Designing a Minibinder for a Salinibacter ruber Nuclease

A site that mixes basic, acidic and nonpolar side chains poses a chemical problem: a binder must cover the greasy surface while compensating any charge it strips of water. Here that site belongs to the nuclease of a putative toxin-antitoxin system from Salinibacter ruber, and the binder has 67 residues. All structures and binding effects described are computed predictions rather than measurements.

Target sequence: MPVFLVDENLPHQLVQRAREHGHEARWVRDLMPGASDRKILSELLRSGEHLVTRDKRFANTVFARIGMEEALSGVVLIREERMRQIRAVWRRYVGREEYPDQSLVVLESQQTRIRRFPSDEDND

Starting binder: SRRRRRLRRALRAIRRNPEAKAAFNAKTDERIANPKKPVSFTFRGATVVLPTAKGAKDPDEFEFEVQ

Predicted complex (target, then binder):
Amino acid sequence: MPVFLVDENLPHQLVQRAREHGHEARWVRDLMPGASDRKILSELLRSGEHLVTRDKRFANTVFARIGMEEALSGVVLIREERMRQIRAVWRRYVGREEYPDQSLVVLESQQTRIRRFPSDEDND
Amino acid sequence: SRRRRRLRRALRAIRRNPEAKAAFNAKTDERIANPKKPVSFTFRGATVVLPTAKGAKDPDEFEFEVQ
């Protein structure tokens, strides 16, 4: 079961929702007030927490580092802008039985997309 | 697809080489410091590019280019 680290560009309510589904979860503002993106990345690599963010560029960068470092972390990118839709896609996600590591998960109203980082076991 | 296979091979090769991995990670640090700047990394003739928002139309097109 992943532990979620919710970026400050998302409401704290997402932490509460994850906890209601049995996850541990933290909000960046509570844990590391004013933290830089670099400090957030360092924490994710140390802890194995899954980042939850709306920032596509940061999400992609974290995904690249998680894969290169072979961390058991992951990234959740929420592509919705309105609070109702953000809450809906998040509720759908935290209700899952299984969660991917070393993946970029993209949450949209109509679908959830999962991109896994290439592994040594992949054949070319 | 052929592009996806080439990308997987390049990423694995970088990850397996400690110096290349460290250099790639340093490039991602540059991206963090300046998120609007495109960032690329070249290793053994393959160039891996972390795309900007301008280049991405589809959320699952997290794309490293190999040149």
């Amino acid at each position: 079961m992943p532990v979620f680290l919710v970026d400050e560009n998302l409401p704290h309510q997402l932490v509460q929702r994850a906890r209601e589904h049995g996850h541990e979860a933290r909000w960046v503002r509570d844990l590391m007030p004013g933290a830089s993106d670099r400090k957030i990345l360092s924490e994710l690599l140390r802890s194995g927490e899954h980042l939850v963010t709306r920032d596509k560029r940061f999400a992609n960068t974290v995904f690249a580092r998680i894969g290169m470092e072979e961390a058991l972390s992951g990234v959740v990118l929420i592509r919705e802008e309105r609070m109702r839709q953000i809450r809906a896609v998040w509720r759908r996600y935290v209700g899952r039985e299984e969660y991917p590591d070393q993946s970029l998960v993209v949450l949209e109203s109509q679908q959830t997309r999962i991109r896994r980082f290439p592994s040594d076991e992949d054949n070319d | 697809s052929r592009r996806r296979r080439r990308l997987r091979r390049a990423l694995r090769a970088i990850r397996r080489n400690p110096e290349a991995k460290a250099a790639f990670n340093a490039k991602t640090d540059e991206r963090i410091a300046n998120p609007k700047k495109p960032v690329s990394f070249t290793f053994r003739g393959a160039t891996v590019v972390l795309p900007t928002a301008k280049g991405a139309k589809d959320p699952d097109e997290f794309e490293f280019e190999v040149q």

Each step mutates the incumbent, the best design so far, and its mutations are carried forward only if it ranks higher.

What does Leu11Pro + Phe64Tyr do? It scores far below the starting design. In the binder's first helix, Leu11 rests against target Met68, Phe117 and Pro118, whereas proline keeps only Phe117 and may distort the helix. At loop position 64, tyrosine loses the contact with target Ala64, so either mutation could be responsible.

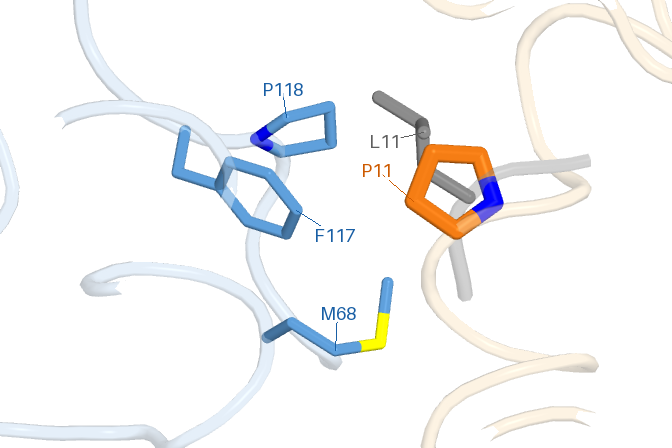
Leu11Pro beside target Met68, Phe117 and Pro118, with the old side chain gray, the new one orange and target residues blue. Dashes in these pictures mark polar contacts in a single prediction; the discussion ignores those that don't recur across predictions.

How does Asn25Phe + Phe41His fare? It ranks far lower. Asn25, in the second helix, hydrogen-bonds to target Arg65 and Glu69, which a phenyl ring cannot do. Strand residue Phe41 has no stable target contact but may support the fold. The variant cannot be placed reliably, so its contacts are unknown.

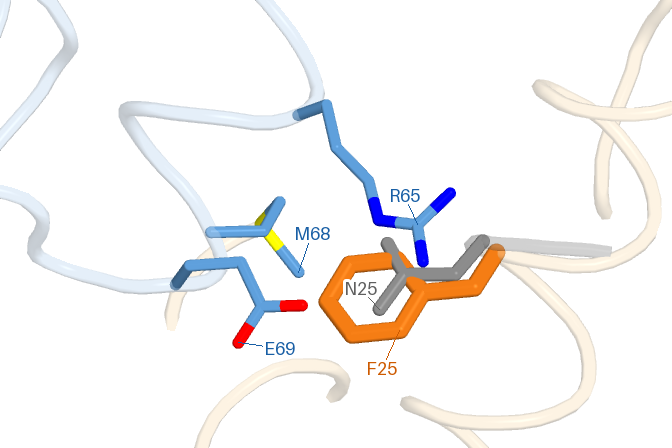
Asn25Phe with target Arg65, Met68 and Glu69.

What follows from Ile32Gln + Phe62His? Predicted affinity is lower. Ile32, in the second helix, lies against target Asp37, Arg38 and Thr61; glutamine hydrogen-bonds to Asp37, Thr61 and Arg57. At loop position 62, histidine bonds to target Asn60 but leaves Phe63. The new bonds may not repay the cost of burying polar groups.

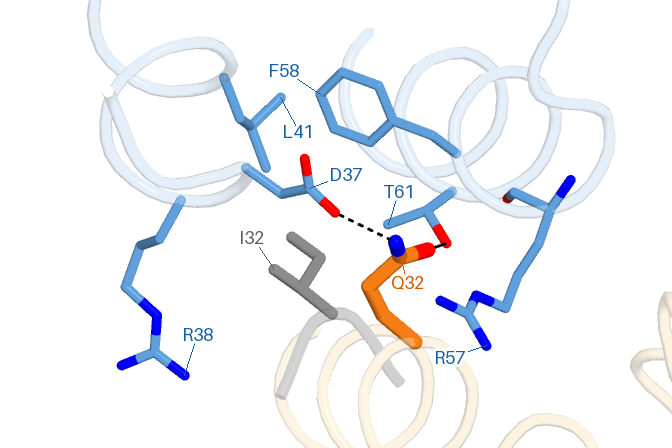
Ile32Gln among target Asp37, Arg38, Arg57 and Thr61.

Where does Arg15Gln + Phe64Asp rank? It is inferior by the score. Arg15, in the first helix, forms a salt bridge with target Asp120 and bonds to the backbone of Gly67 and Pro118. Of these links, glutamine keeps only Gly67. Aspartate at 64 gives up target Ala64, plausibly because a charge suits that methyl group poorly.

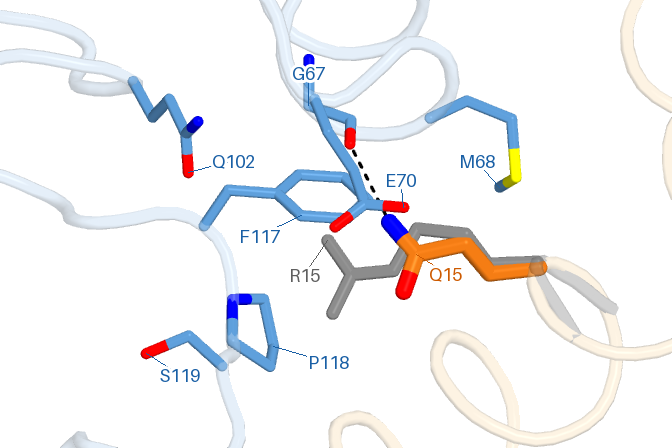
Arg15Gln near target Gly67, Met68, Glu70 and Pro118.

What about Arg15Tyr + Ala53Val? The pair is predicted to be strongly deleterious. Tyrosine cannot replace the salt bridge to target Asp120, and loop residue Ala53 only grazes target Arg57 beforehand. With no dependable model of the new complex, the cause stays open.

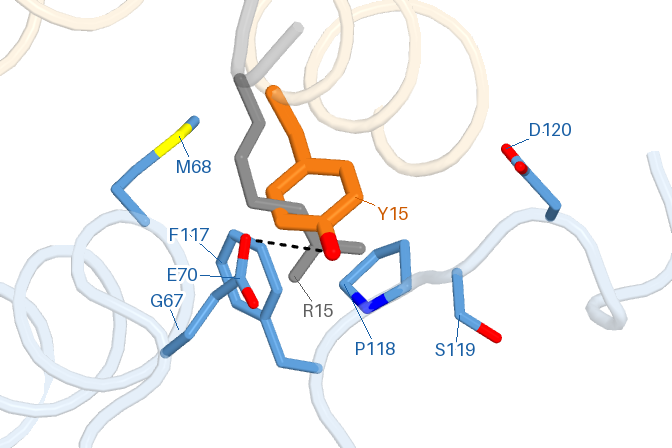
Arg15Tyr with target Met68, Glu70 and Asp120.

How does Asp29Gln + Asp60Tyr compare? It scores below the incumbent. Asp29, in the second helix, pairs with target Arg38 and Arg65, while glutamine just hydrogen-bonds to Arg38. Loop residue 60 trades its salt bridge with target Arg113 for contact with Arg79 and Val106. Removing acids that face arginines probably explains the decline.

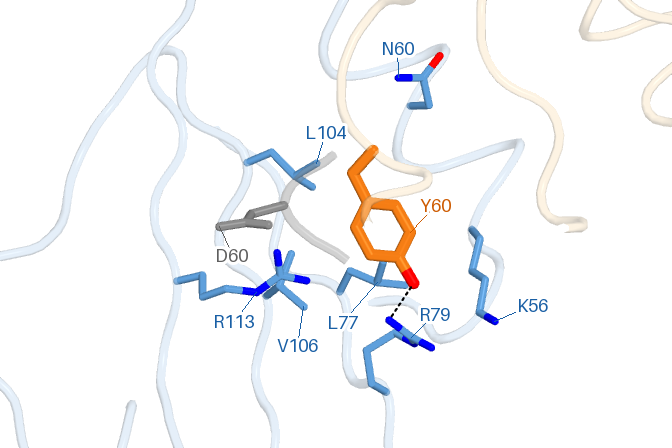
Asp60Tyr near target Arg79, Val106 and Arg113, with the old binder laid onto the new pose.

What comes of Arg15Leu + Pro59Glu? The step is predicted to be neutral. Leucine loses the polar links of Arg15 but still touches target Met68 and Glu70, and loop residue Glu59 gains a backbone hydrogen bond with target Arg115. Either the charge at 15 is dispensable or the mutations offset each other.

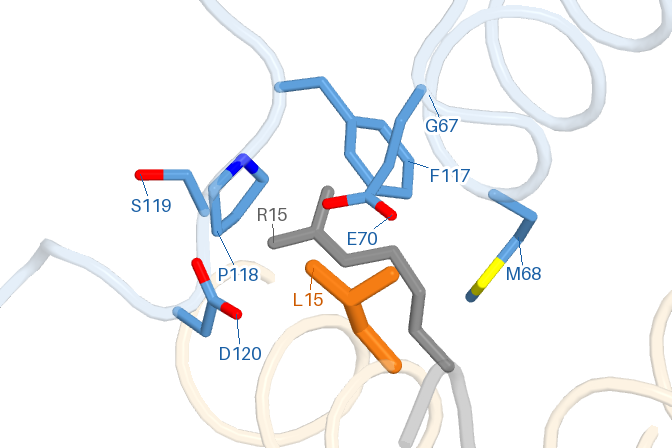
Arg15Leu beside target Met68, Glu70 and Asp120.

What is the effect of Arg8Lys + Arg9His, both in the first helix? The ranking hardly moves. Lysine preserves contact with target Pro118 and shifts the salt bridge from Asp124 to Asp122, suggesting that the target's acidic tail is adaptable. Histidine loses only a glancing contact with that tail.

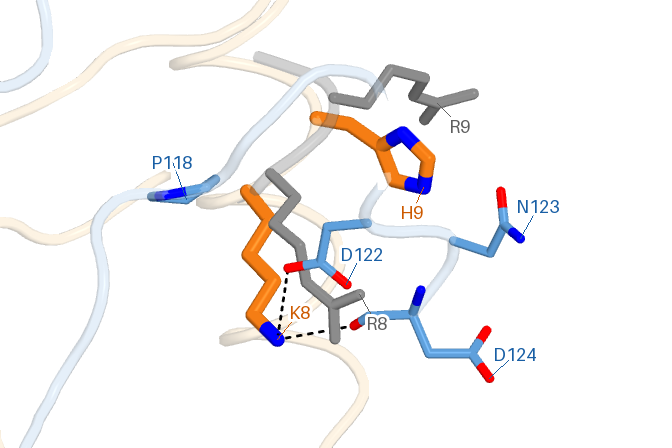
Arg8Lys + Arg9His with target Pro118, Asp122 and Asp124.

How does Arg12Glu + Phe62Tyr score? It is about level with the incumbent. In the first helix, glutamate forfeits a salt bridge to target Asp124 and sits near the like-charged Asp120. The ring at 62 moves from target Asn60 and Phe63 to Leu104 and Val106, where nonpolar contact may compensate.

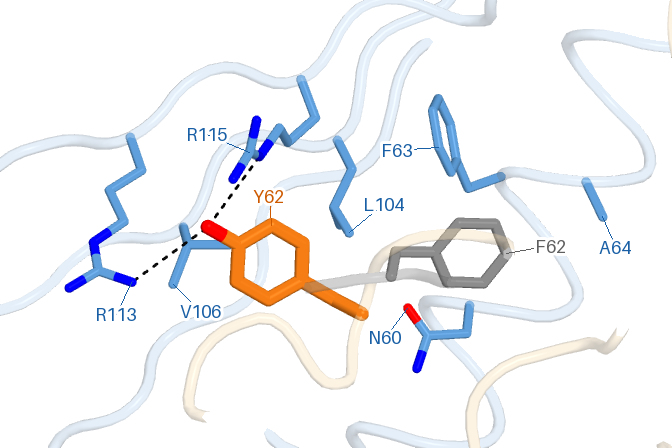
Phe62Tyr among target Asn60, Phe63, Leu104 and Val106.

What happens with Asn25Tyr + Arg44Lys? Predicted affinity is lower. Tyrosine leans on target Arg65, Met68 and Glu69 but lacks the hydrogen bonds that asparagine makes there. Loop residue 44 has no lasting target contact in either form, making those lost bonds the likelier cause.

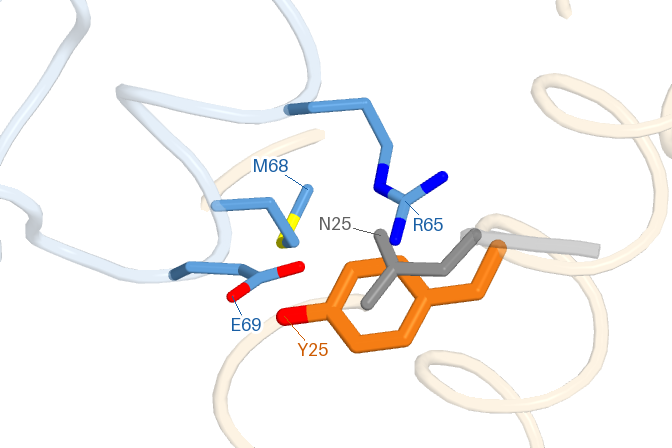
Asn25Tyr beside target Arg65, Met68 and Glu69.

Where does Leu7Ser + Lys36Trp land? It ranks about the same. Position 7, in the first helix, holds no target residue before or after. In a binder loop, tryptophan settles against target Arg57, which Lys36 merely brushes, but the added contact brings no evident net gain.

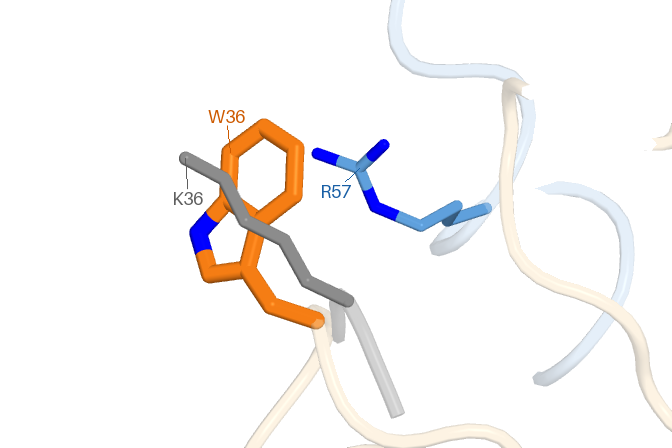
Lys36Trp next to target Arg57.

What does Arg8Ile + Arg31Asn bring? Predicted affinity is essentially unchanged. Isoleucine retains target Pro118 without the salt bridge to Asp124, again suggesting that this bridge is dispensable. In the second helix, position 31 goes from resting on target Thr61 to hydrogen-bonding with it and Arg57.

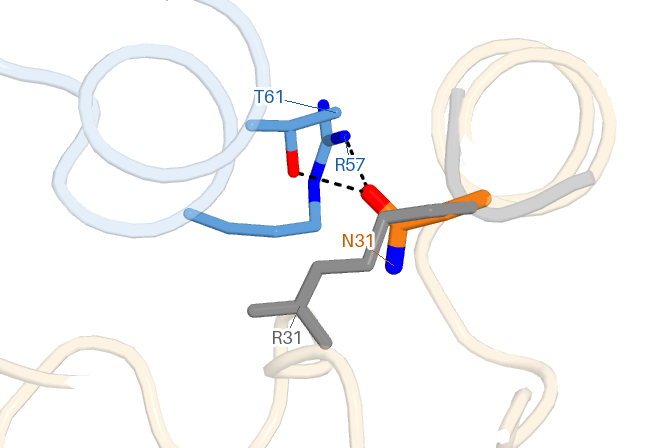
Arg31Asn with target Arg57 and Thr61.

How does Leu11Phe + Phe64Trp fare? It is superior by the score and becomes the incumbent. Phenylalanine keeps position 11 against target Met68 and Phe117. Tryptophan retains target Ala64 and also reaches Asn60, hydrogen-bonding to its backbone, something an indole NH allows and a phenyl ring does not. Both larger side chains may fill the interface better, though their contributions cannot be separated.

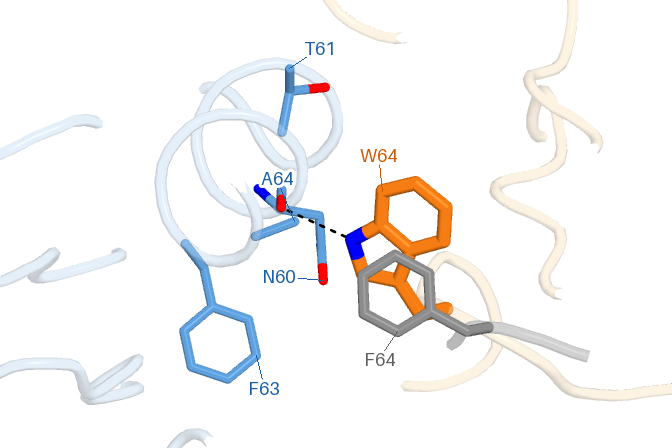
Phe64Trp near target Asn60 and Ala64, with the old binder laid onto the new pose.

What does Asn25Tyr + Arg44Lys do in this background? It scores far below the new incumbent. Tyrosine again replaces hydrogen bonds to target Arg65 and Glu69 with simple packing. Binder Trp64 also loses its bond to target Asn60, hinting that the disturbance spreads across the interface.

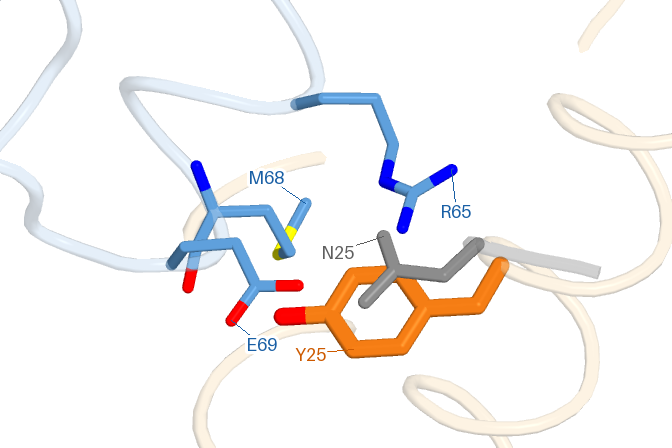
Asn25Tyr with target Arg65, Met68 and Glu69.

And Lys21Leu + Asn25Tyr, both in the second helix? This step ranks far lower. Leucine touches target Met68 just as lysine does, while tyrosine once more lacks the bonds to target Arg65 and Glu69. Binder Phe24 also slips off target Ala64. The recurring loss with different partners points toward position 25.

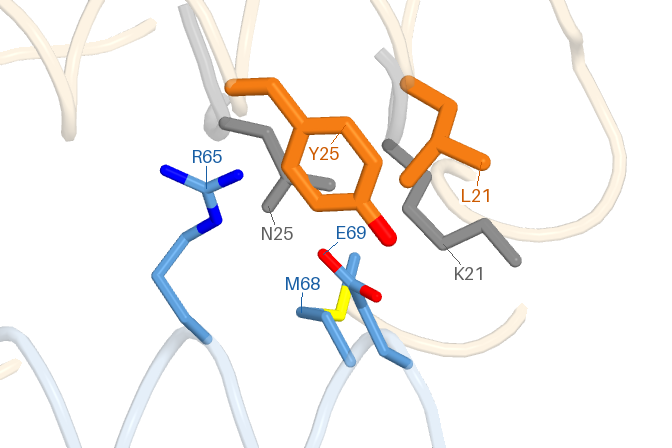
Lys21Leu + Asn25Tyr near target Arg65, Met68 and Glu69.

What follows from Arg44Lys + Glu65Leu? The pair is predicted to be beneficial and is carried forward. Neither loop position 44 nor strand position 65 steadily engages the target, before or after, so contacts do not explain the gain.

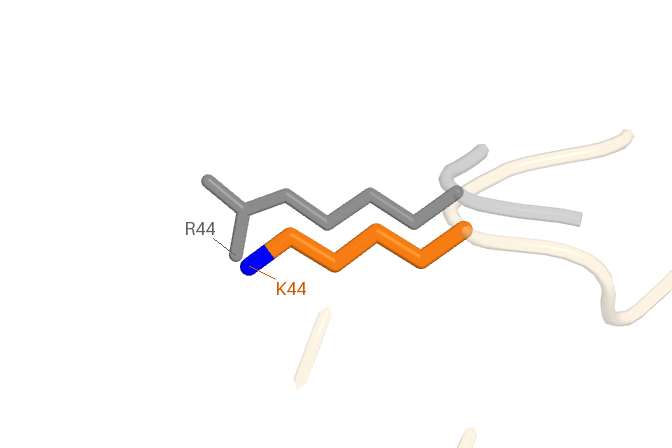
Arg44Lys, with no target residue close enough to be drawn.

How does Arg15Leu + Phe43His compare? It scores above the incumbent and replaces it. Leucine gives up the salt bridge to target Asp120 and the backbone bonds, lying instead against target Met68, Glu70 and Ser119. Strand residue 43 has no persistent target contact either way. Nonpolar bulk seems sufficient at 15, but Arg15Leu is neutral in its earlier pairing, so the gain may involve His43 or the changed background.

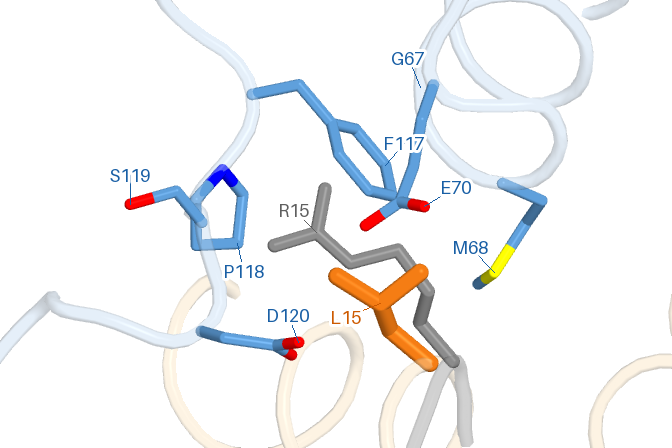
Arg15Leu among target Met68, Glu70, Ser119 and Asp120.

What is the effect of Thr52Ala + Trp64Tyr? Predicted affinity is much lower. Loop residue 52 only skims target Arg57 in either form, whereas tyrosine loses the hold that tryptophan has on target Asn60 and Ala64. Position 64 is therefore the more plausible cause.

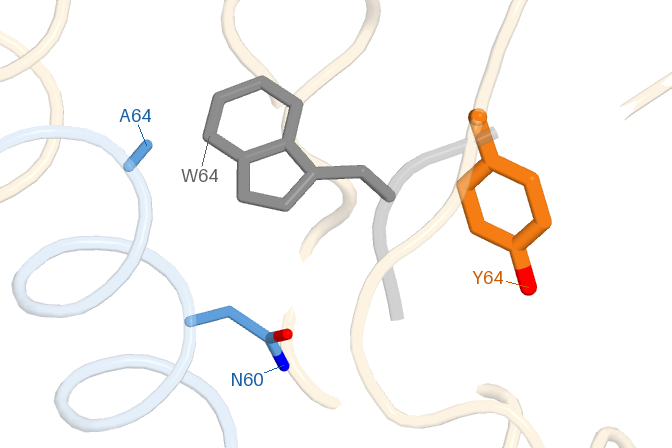
Trp64Tyr beside target Asn60 and Ala64.

Where does Asp29Gln + Pro51Glu rank? It is far inferior by the score. Glutamine removes the charge that pairs with target Arg38 and Arg65, and replacing Pro51 may loosen a loop whose backbone bonds to target Arg57. The variant's placement is too uncertain to confirm either idea.

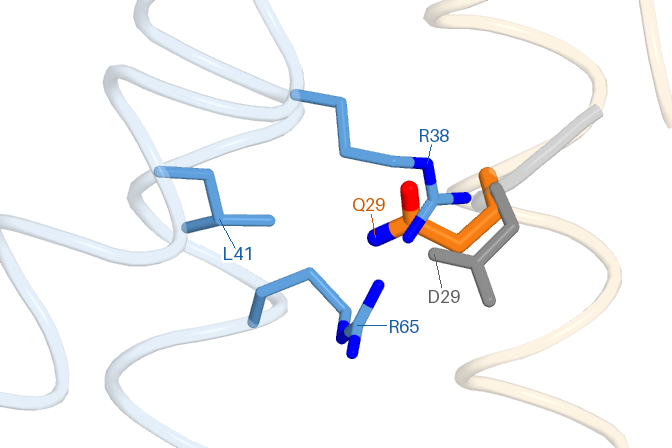
Asp29Gln near target Arg38, Leu41 and Arg65, with the variant laid onto the earlier design's pose.

The best design overall ranks far above the start and has a confidently predicted interface. It carries Leu11Phe + Arg15Leu + Phe43His + Arg44Lys + Phe64Trp + Glu65Leu.

Final binder: SRRRRRLRRAFRAILRNPEAKAAFNAKTDERIANPKKPVSFTHKGATVVLPTAKGAKDPDEFEWLVQ

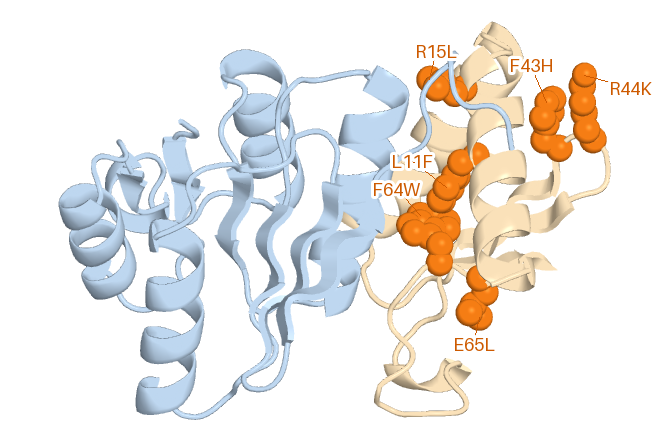
The whole final complex, with the target pale blue, the binder pale orange and side chains that differ from the start as orange spheres.

What, then, does this target want from a binder? The predictions favor nonpolar cover around target Met68 and Phe117, supplied by binder Phe11, Ile14, Leu15 and Phe24, together with tryptophan at 64 against target Asn60 and Ala64. Along the second helix, they favor a compact hydrogen-bonding asparagine at 25 for target Arg65 and Glu69, an acid at 29 for target Arg38 and Arg65, and a nonpolar side chain at 32. Individual salt bridges to the target's acidic tail appear more negotiable.

Designs rank lower when they carry proline at 11, an aromatic ring at 25, glutamine at 29 or 32, glutamine or tyrosine at 15, or tyrosine or aspartate at 64. Because every mutation comes with a partner, these preferences are inferences, best supported where the pattern recurs, at binder positions 25, 29 and 64.